Engineer: The target is an aspartic protease from Ralstonia, possibly just one domain of it.

Target sequence: MKITKITGKKSFLFAVATAGMLIAGYASAQQSVELTGKNLTANCVRFYVNGNQDVKPGDTRLLGTVKSKQTFMGSIFKSRTCGGAAIQNFWYTTNTAAKQTWNPPYAAKN

Starting antibody Fv, with heavy (HC) and light (LC) chains each numbered sequentially: VH: EVQLVESGGGLVQPGGSLRLSCAASGFTGIPLIMHWVRQAPGKGLEWVASIVLVSGYTSYADSVKGRFTISADTSKNTAYLQMNSLRAEDTAVYYCAREVQEYWYSPDYRYYWGQGTLVTVSS VL: DIQMTQSPSSLSASVGDRVTITCRASQSIGSVLAWYQQKPGKAPKLLIYSASKLESGVPSRFSGSRSGTDFTLTISSLQPEDFATYYCQQDIRNPWTFGQGTKVEIK

Analyst: All structures and effects here come from comparing computed models, and none is measured.

Engineer: Is the first trial, LC Val32→Tyr with LC Ile92→Thr, likely to hurt the interaction?

Analyst: No, it should help greatly. Valine only grazes target Thr36, whereas tyrosine hydrogen-bonds to it and rests against both Thr36 and Thr60. LC Thr92 keeps the backbone hydrogen bond to Thr60 but gives up isoleucine's packing on Thr60 and Leu62. Salt bridges to target Glu34 and Lys38 also disappear. Neither change can be credited alone, and both enter the baseline.

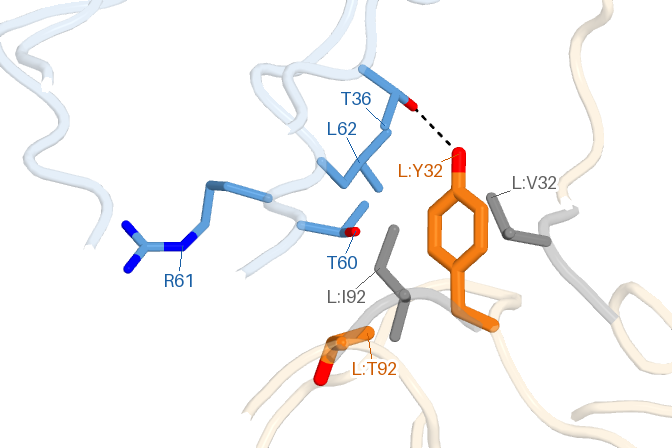
LC Val32→Tyr and Ile92→Thr, with old side chains in gray, new ones in orange, and target Thr36, Thr60 and Leu62 in blue. Each close-up shows one of several predicted models, with close polar atoms joined by dashes; the discussion ignores those that don't recur across predictions.

Engineer: Can I order HC Tyr105→Ser without losing binding?

Analyst: Yes, predicted binding holds steady. This CDR-H3 tyrosine lies against target Lys109 and Asn110 and hydrogen-bonds to their backbone. Serine instead meets Tyr92 and bonds to Thr101 through its own backbone, apparently an even trade. The baseline keeps tyrosine.

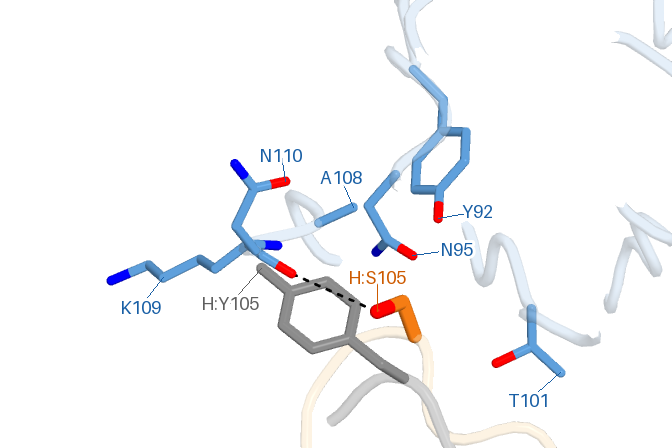
HC Tyr105→Ser with target Tyr92, Thr101, Lys109 and Asn110.

Engineer: Does LC Arg93→Tyr improve affinity?

Analyst: No, predicted affinity drops. Arginine sits near the like charge of target Arg61, but it also packs against Asp59. Tyrosine hardly reaches either, and HC hydrogen bonds to Thr41 and Asn110 vanish. A positive side chain beside acidic Asp59 may be worth the repulsion.

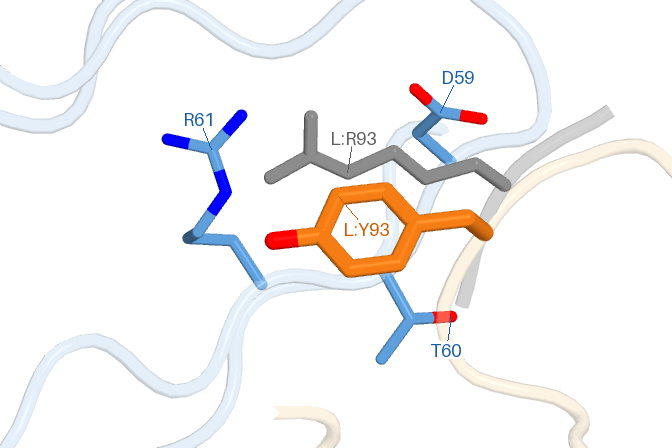
LC Arg93→Tyr with target Asp59, Thr60 and Arg61.

Engineer: Would LC Thr92→Leu weaken the interaction?

Analyst: Yes, it likely would. Leucine still bonds to target Thr60 through its backbone and adds packing on Thr60 and Leu62, but LC Asn94 loses its hydrogen bond to Asp59. The extra bulk may shift how CDR-L3 lies along this strand.

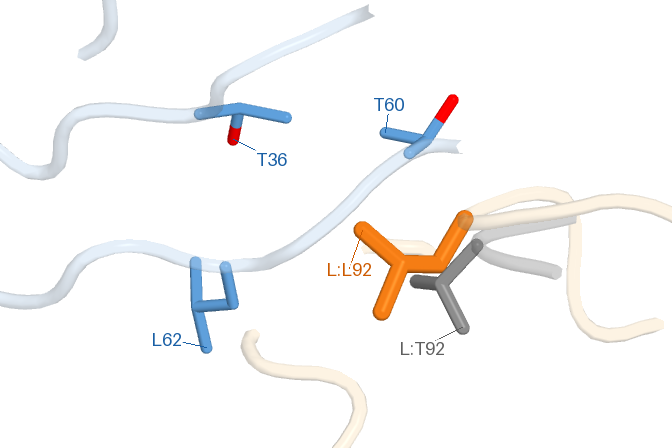
LC Thr92→Leu, with the old binder laid onto the new pose, near target Thr60 and Leu62.

Engineer: Is HC Tyr57→Phe safe to order?

Analyst: Yes, binding should stay about the same. Both rings, in CDR-H2, rest on target Ala42 and Pro57, and phenylalanine also touches Arg80. The hydroxyl seems dispensable, but with no gain the baseline stands.

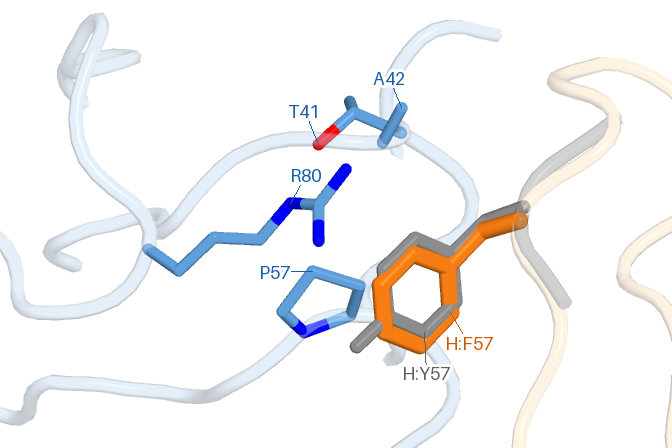
HC Tyr57→Phe with target Ala42, Pro57 and Arg80.

Engineer: Does affinity rise with HC Tyr105→Asp?

Analyst: No, modelled affinity is steady. Like serine, aspartate trades target Lys109 and Asn110 for Tyr92 and a backbone bond with Thr101, and it also hydrogen-bonds to Asn95. This position appears to accept quite different side chains. Tyrosine stays.

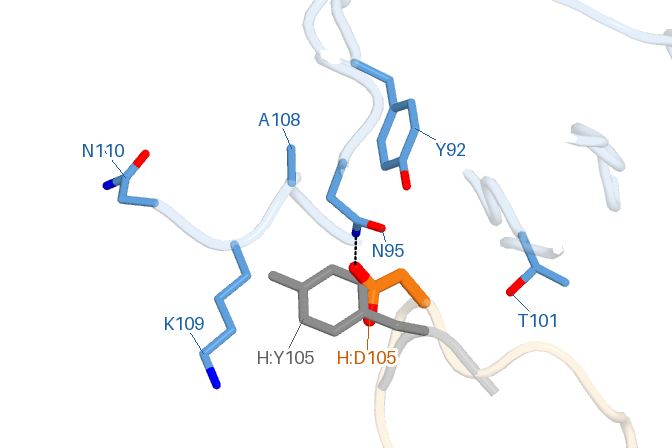
HC Tyr105→Asp with target Tyr92, Asn95, Thr101 and Lys109.

Engineer: Is HC Ser55→Thr together with LC Asp91→Glu likely to do harm?

Analyst: Yes, the prediction is far worse. In the baseline, HC Ser55 hydrogen-bonds to the backbone of target Leu40 and Thr41, while LC Asp91 merely brushes Thr60. Both changes add bulk and could crowd the interface, but the variant has no reliable binding arrangement, and I can't separate their effects.

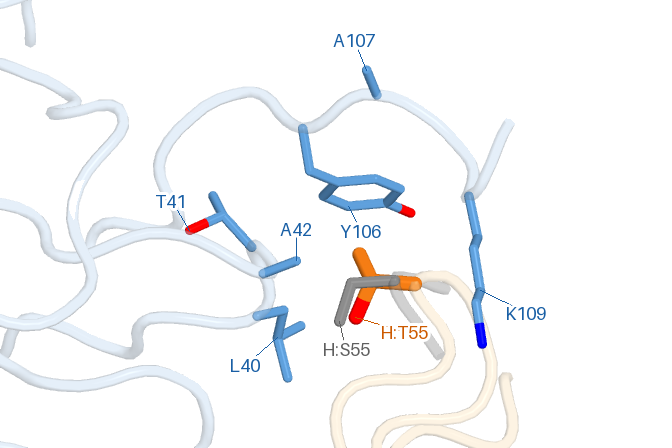
HC Ser55→Thr with target Leu40, Thr41 and Ala42.

Engineer: Can I order HC Ile33→Leu plus HC Ser106→Met and keep binding?

Analyst: No, binding likely drops. Isoleucine in CDR-H1 sits against target Leu40 and Gly58, which leucine only skims. Methionine loses the backbone hydrogen bond that serine makes to Thr101, and HC Tyr105 leaves Lys109. Either change could be responsible.

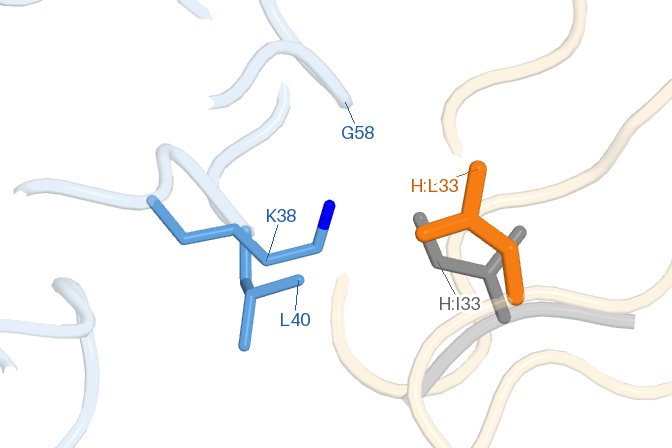
HC Ile33→Leu with target Lys38, Leu40 and Gly58.

Engineer: Does HC Ser106→Val on its own improve affinity?

Analyst: No, computed affinity falls. The backbone bond to target Thr101 goes again, as does the hydrogen bond from HC Gln101 to that same threonine. A larger, hydrophobic side chain may disturb this part of CDR-H3, which would fit the methionine result too.

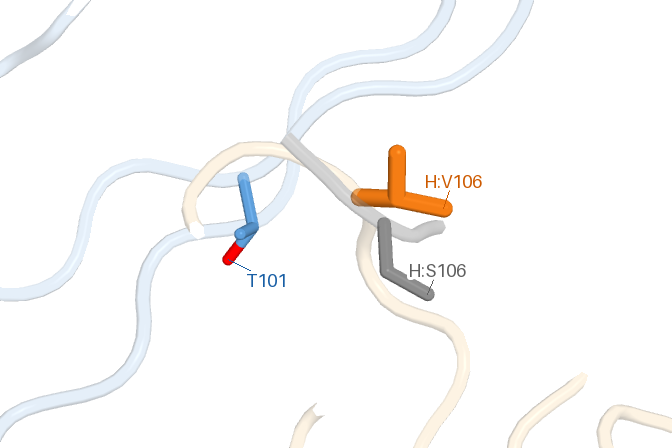
HC Ser106→Val with target Thr101.

Engineer: Would HC Pro31→Phe with HC Gln101→Arg hurt the interaction?

Analyst: Yes, severely, according to the prediction. Proline makes only glancing contact with target Tyr106, while glutamine hydrogen-bonds to Thr101 and Asn103. Arginine might break those bonds and repel nearby Lys38, or replacing proline might reshape CDR-H1. The variant can't be placed with confidence, so the cause stays open.

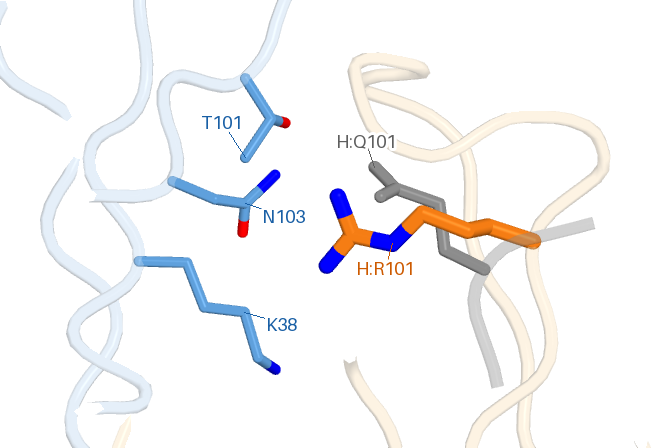
HC Gln101→Arg with target Lys38, Thr101 and Asn103.

Engineer: Can I order HC Ile33→Glu without risking binding?

Analyst: No, expected binding falls sharply, and no dependable complex emerges. Glutamate would put a charge where isoleucine covers target Leu40 and Gly58, and Lys38 nearby apparently doesn't compensate. Given leucine's looser contact, this spot probably needs both a nonpolar surface and a close fit.

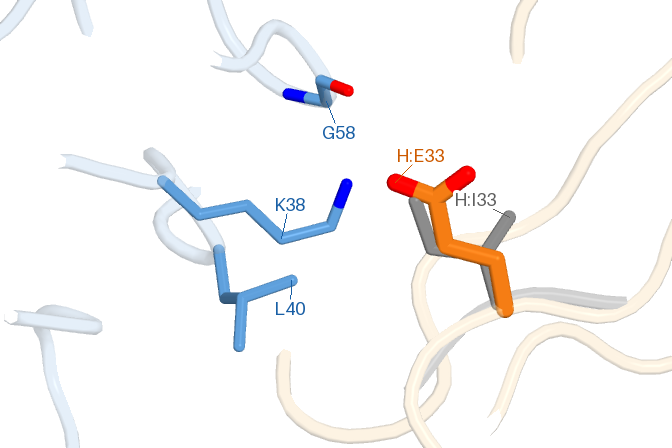
HC Ile33→Glu, laid onto the earlier design's pose, with target Lys38, Leu40 and Gly58.

Engineer: Does LC Ser31→Tyr strengthen affinity?

Analyst: Yes, predicted affinity improves. In the baseline this CDR-L1 serine has no lasting contact with the target. Tyrosine reaches Leu62 and Lys99, and an aromatic ring suits both leucine and the hydrocarbon stretch of lysine. It joins the baseline.

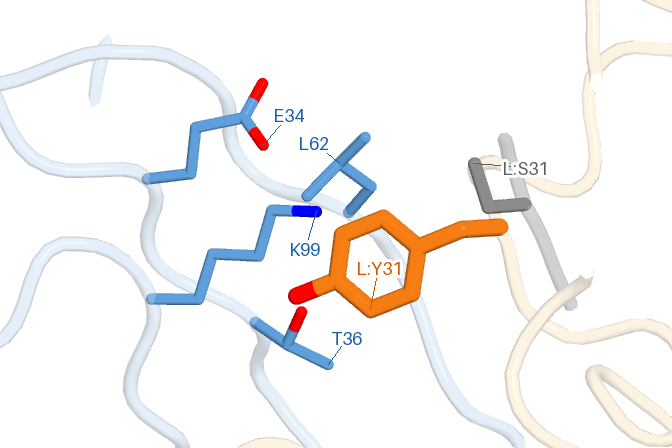
LC Ser31→Tyr with target Leu62 and Lys99.

Engineer: Is HC Leu32→Phe likely to damage the interaction?

Analyst: Yes, it likely does great damage. Leucine nestles against target Lys38 and Leu40, and with phenylalanine the complex becomes too uncertain to read. Both are hydrophobic, so I suspect the larger, rigid ring doesn't fit.

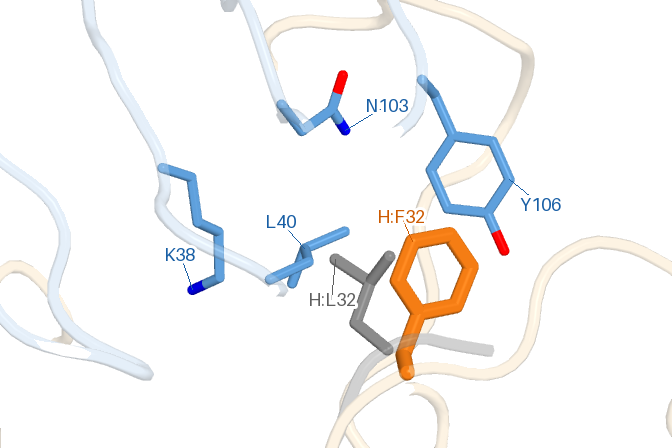
HC Leu32→Phe with target Lys38, Leu40, Asn103 and Tyr106.

Engineer: Can I order HC Tyr103→Ser without giving up binding?

Analyst: Yes, binding should improve, though the contacts don't explain why. Neither side chain at this CDR-H3 position consistently touches the target, and HC Ser106 even loses its backbone bond to Thr101, so that bond seems not to be essential. Serine goes into the baseline.

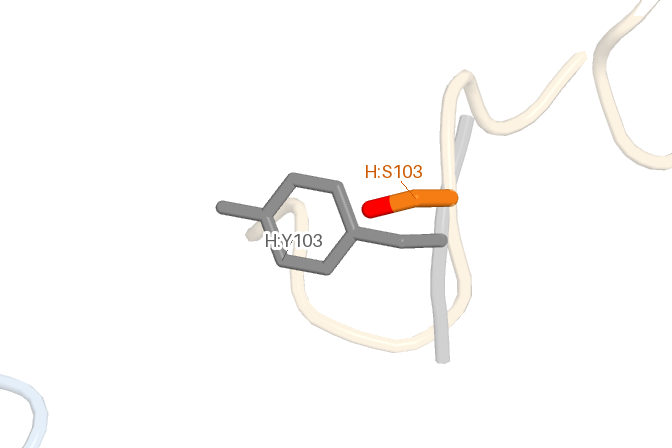
HC Tyr103→Ser, with no target residue close enough to draw.

Engineer: Does LC Asp91→Gly improve affinity?

Analyst: Yes, modelled affinity rises. Aspartate hardly touches target Thr60 and has no salt bridge to Lys38 in the baseline. Glycine makes no steady contact itself, but neighbouring LC Thr92 now packs on Thr60. Removing the side chain may let CDR-L3 settle closer, which is also compatible with the poor showing of the pair containing glutamate. The change is kept.

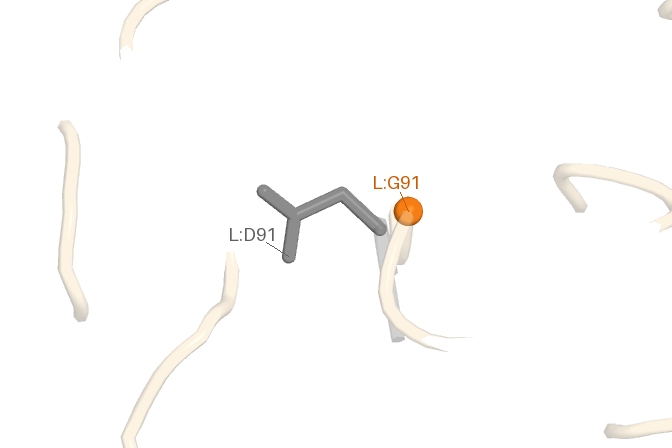
LC Asp91→Gly, with no target residue near enough to draw.

Engineer: Which design comes out best overall?

Analyst: The one carrying LC Ser31→Tyr, Val32→Tyr, Asp91→Gly and Ile92→Thr, plus HC Tyr103→Ser. Its predicted binding is far better than the starting design's, and its interface is modelled with confidence.

Final sequence: VH: EVQLVESGGGLVQPGGSLRLSCAASGFTGIPLIMHWVRQAPGKGLEWVASIVLVSGYTSYADSVKGRFTISADTSKNTAYLQMNSLRAEDTAVYYCAREVQESWYSPDYRYYWGQGTLVTVSS VL: DIQMTQSPSSLSASVGDRVTITCRASQSIGYYLAWYQQKPGKAPKLLIYSASKLESGVPSRFSGSRSGTDFTLTISSLQPEDFATYYCQQGTRNPWTFGQGTKVEIK

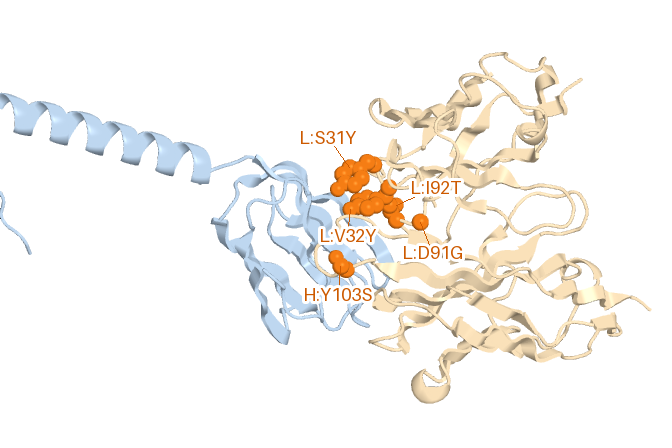
The whole final complex, with the target in pale blue, the binder in pale orange and the changed side chains as orange spheres.

Engineer: So what does this target want from a binder?

Analyst: The predictions favor close-fitting aliphatic side chains around target Leu40, supplied by HC Leu32, Ile33, Val52 and Val54. Polar contacts surround them: HC Ser55 bonds to the backbone of Leu40 and Thr41, HC Glu99 pairs with Lys38, HC Gln101 bonds to Thr101 and Asn103, and HC Tyr109 also bonds to Asn103. Of these, only Ser55 and Gln101 are varied, each within a pair.

On the light chain, the models favor tyrosines at 31 and 32 to cover target Thr36, Thr60, Leu62 and Lys99. Glycine at LC 91, threonine at 92 and arginine at 93 suit the stretch facing Asp59 and Thr60. HC 103 does better as serine than tyrosine, HC 57 takes either tyrosine or phenylalanine, and HC 105 is tolerant.

The predictions argue against a charge at HC 33, an aromatic ring at HC 32 or LC 93, and larger hydrophobic side chains at HC 106 or LC 92.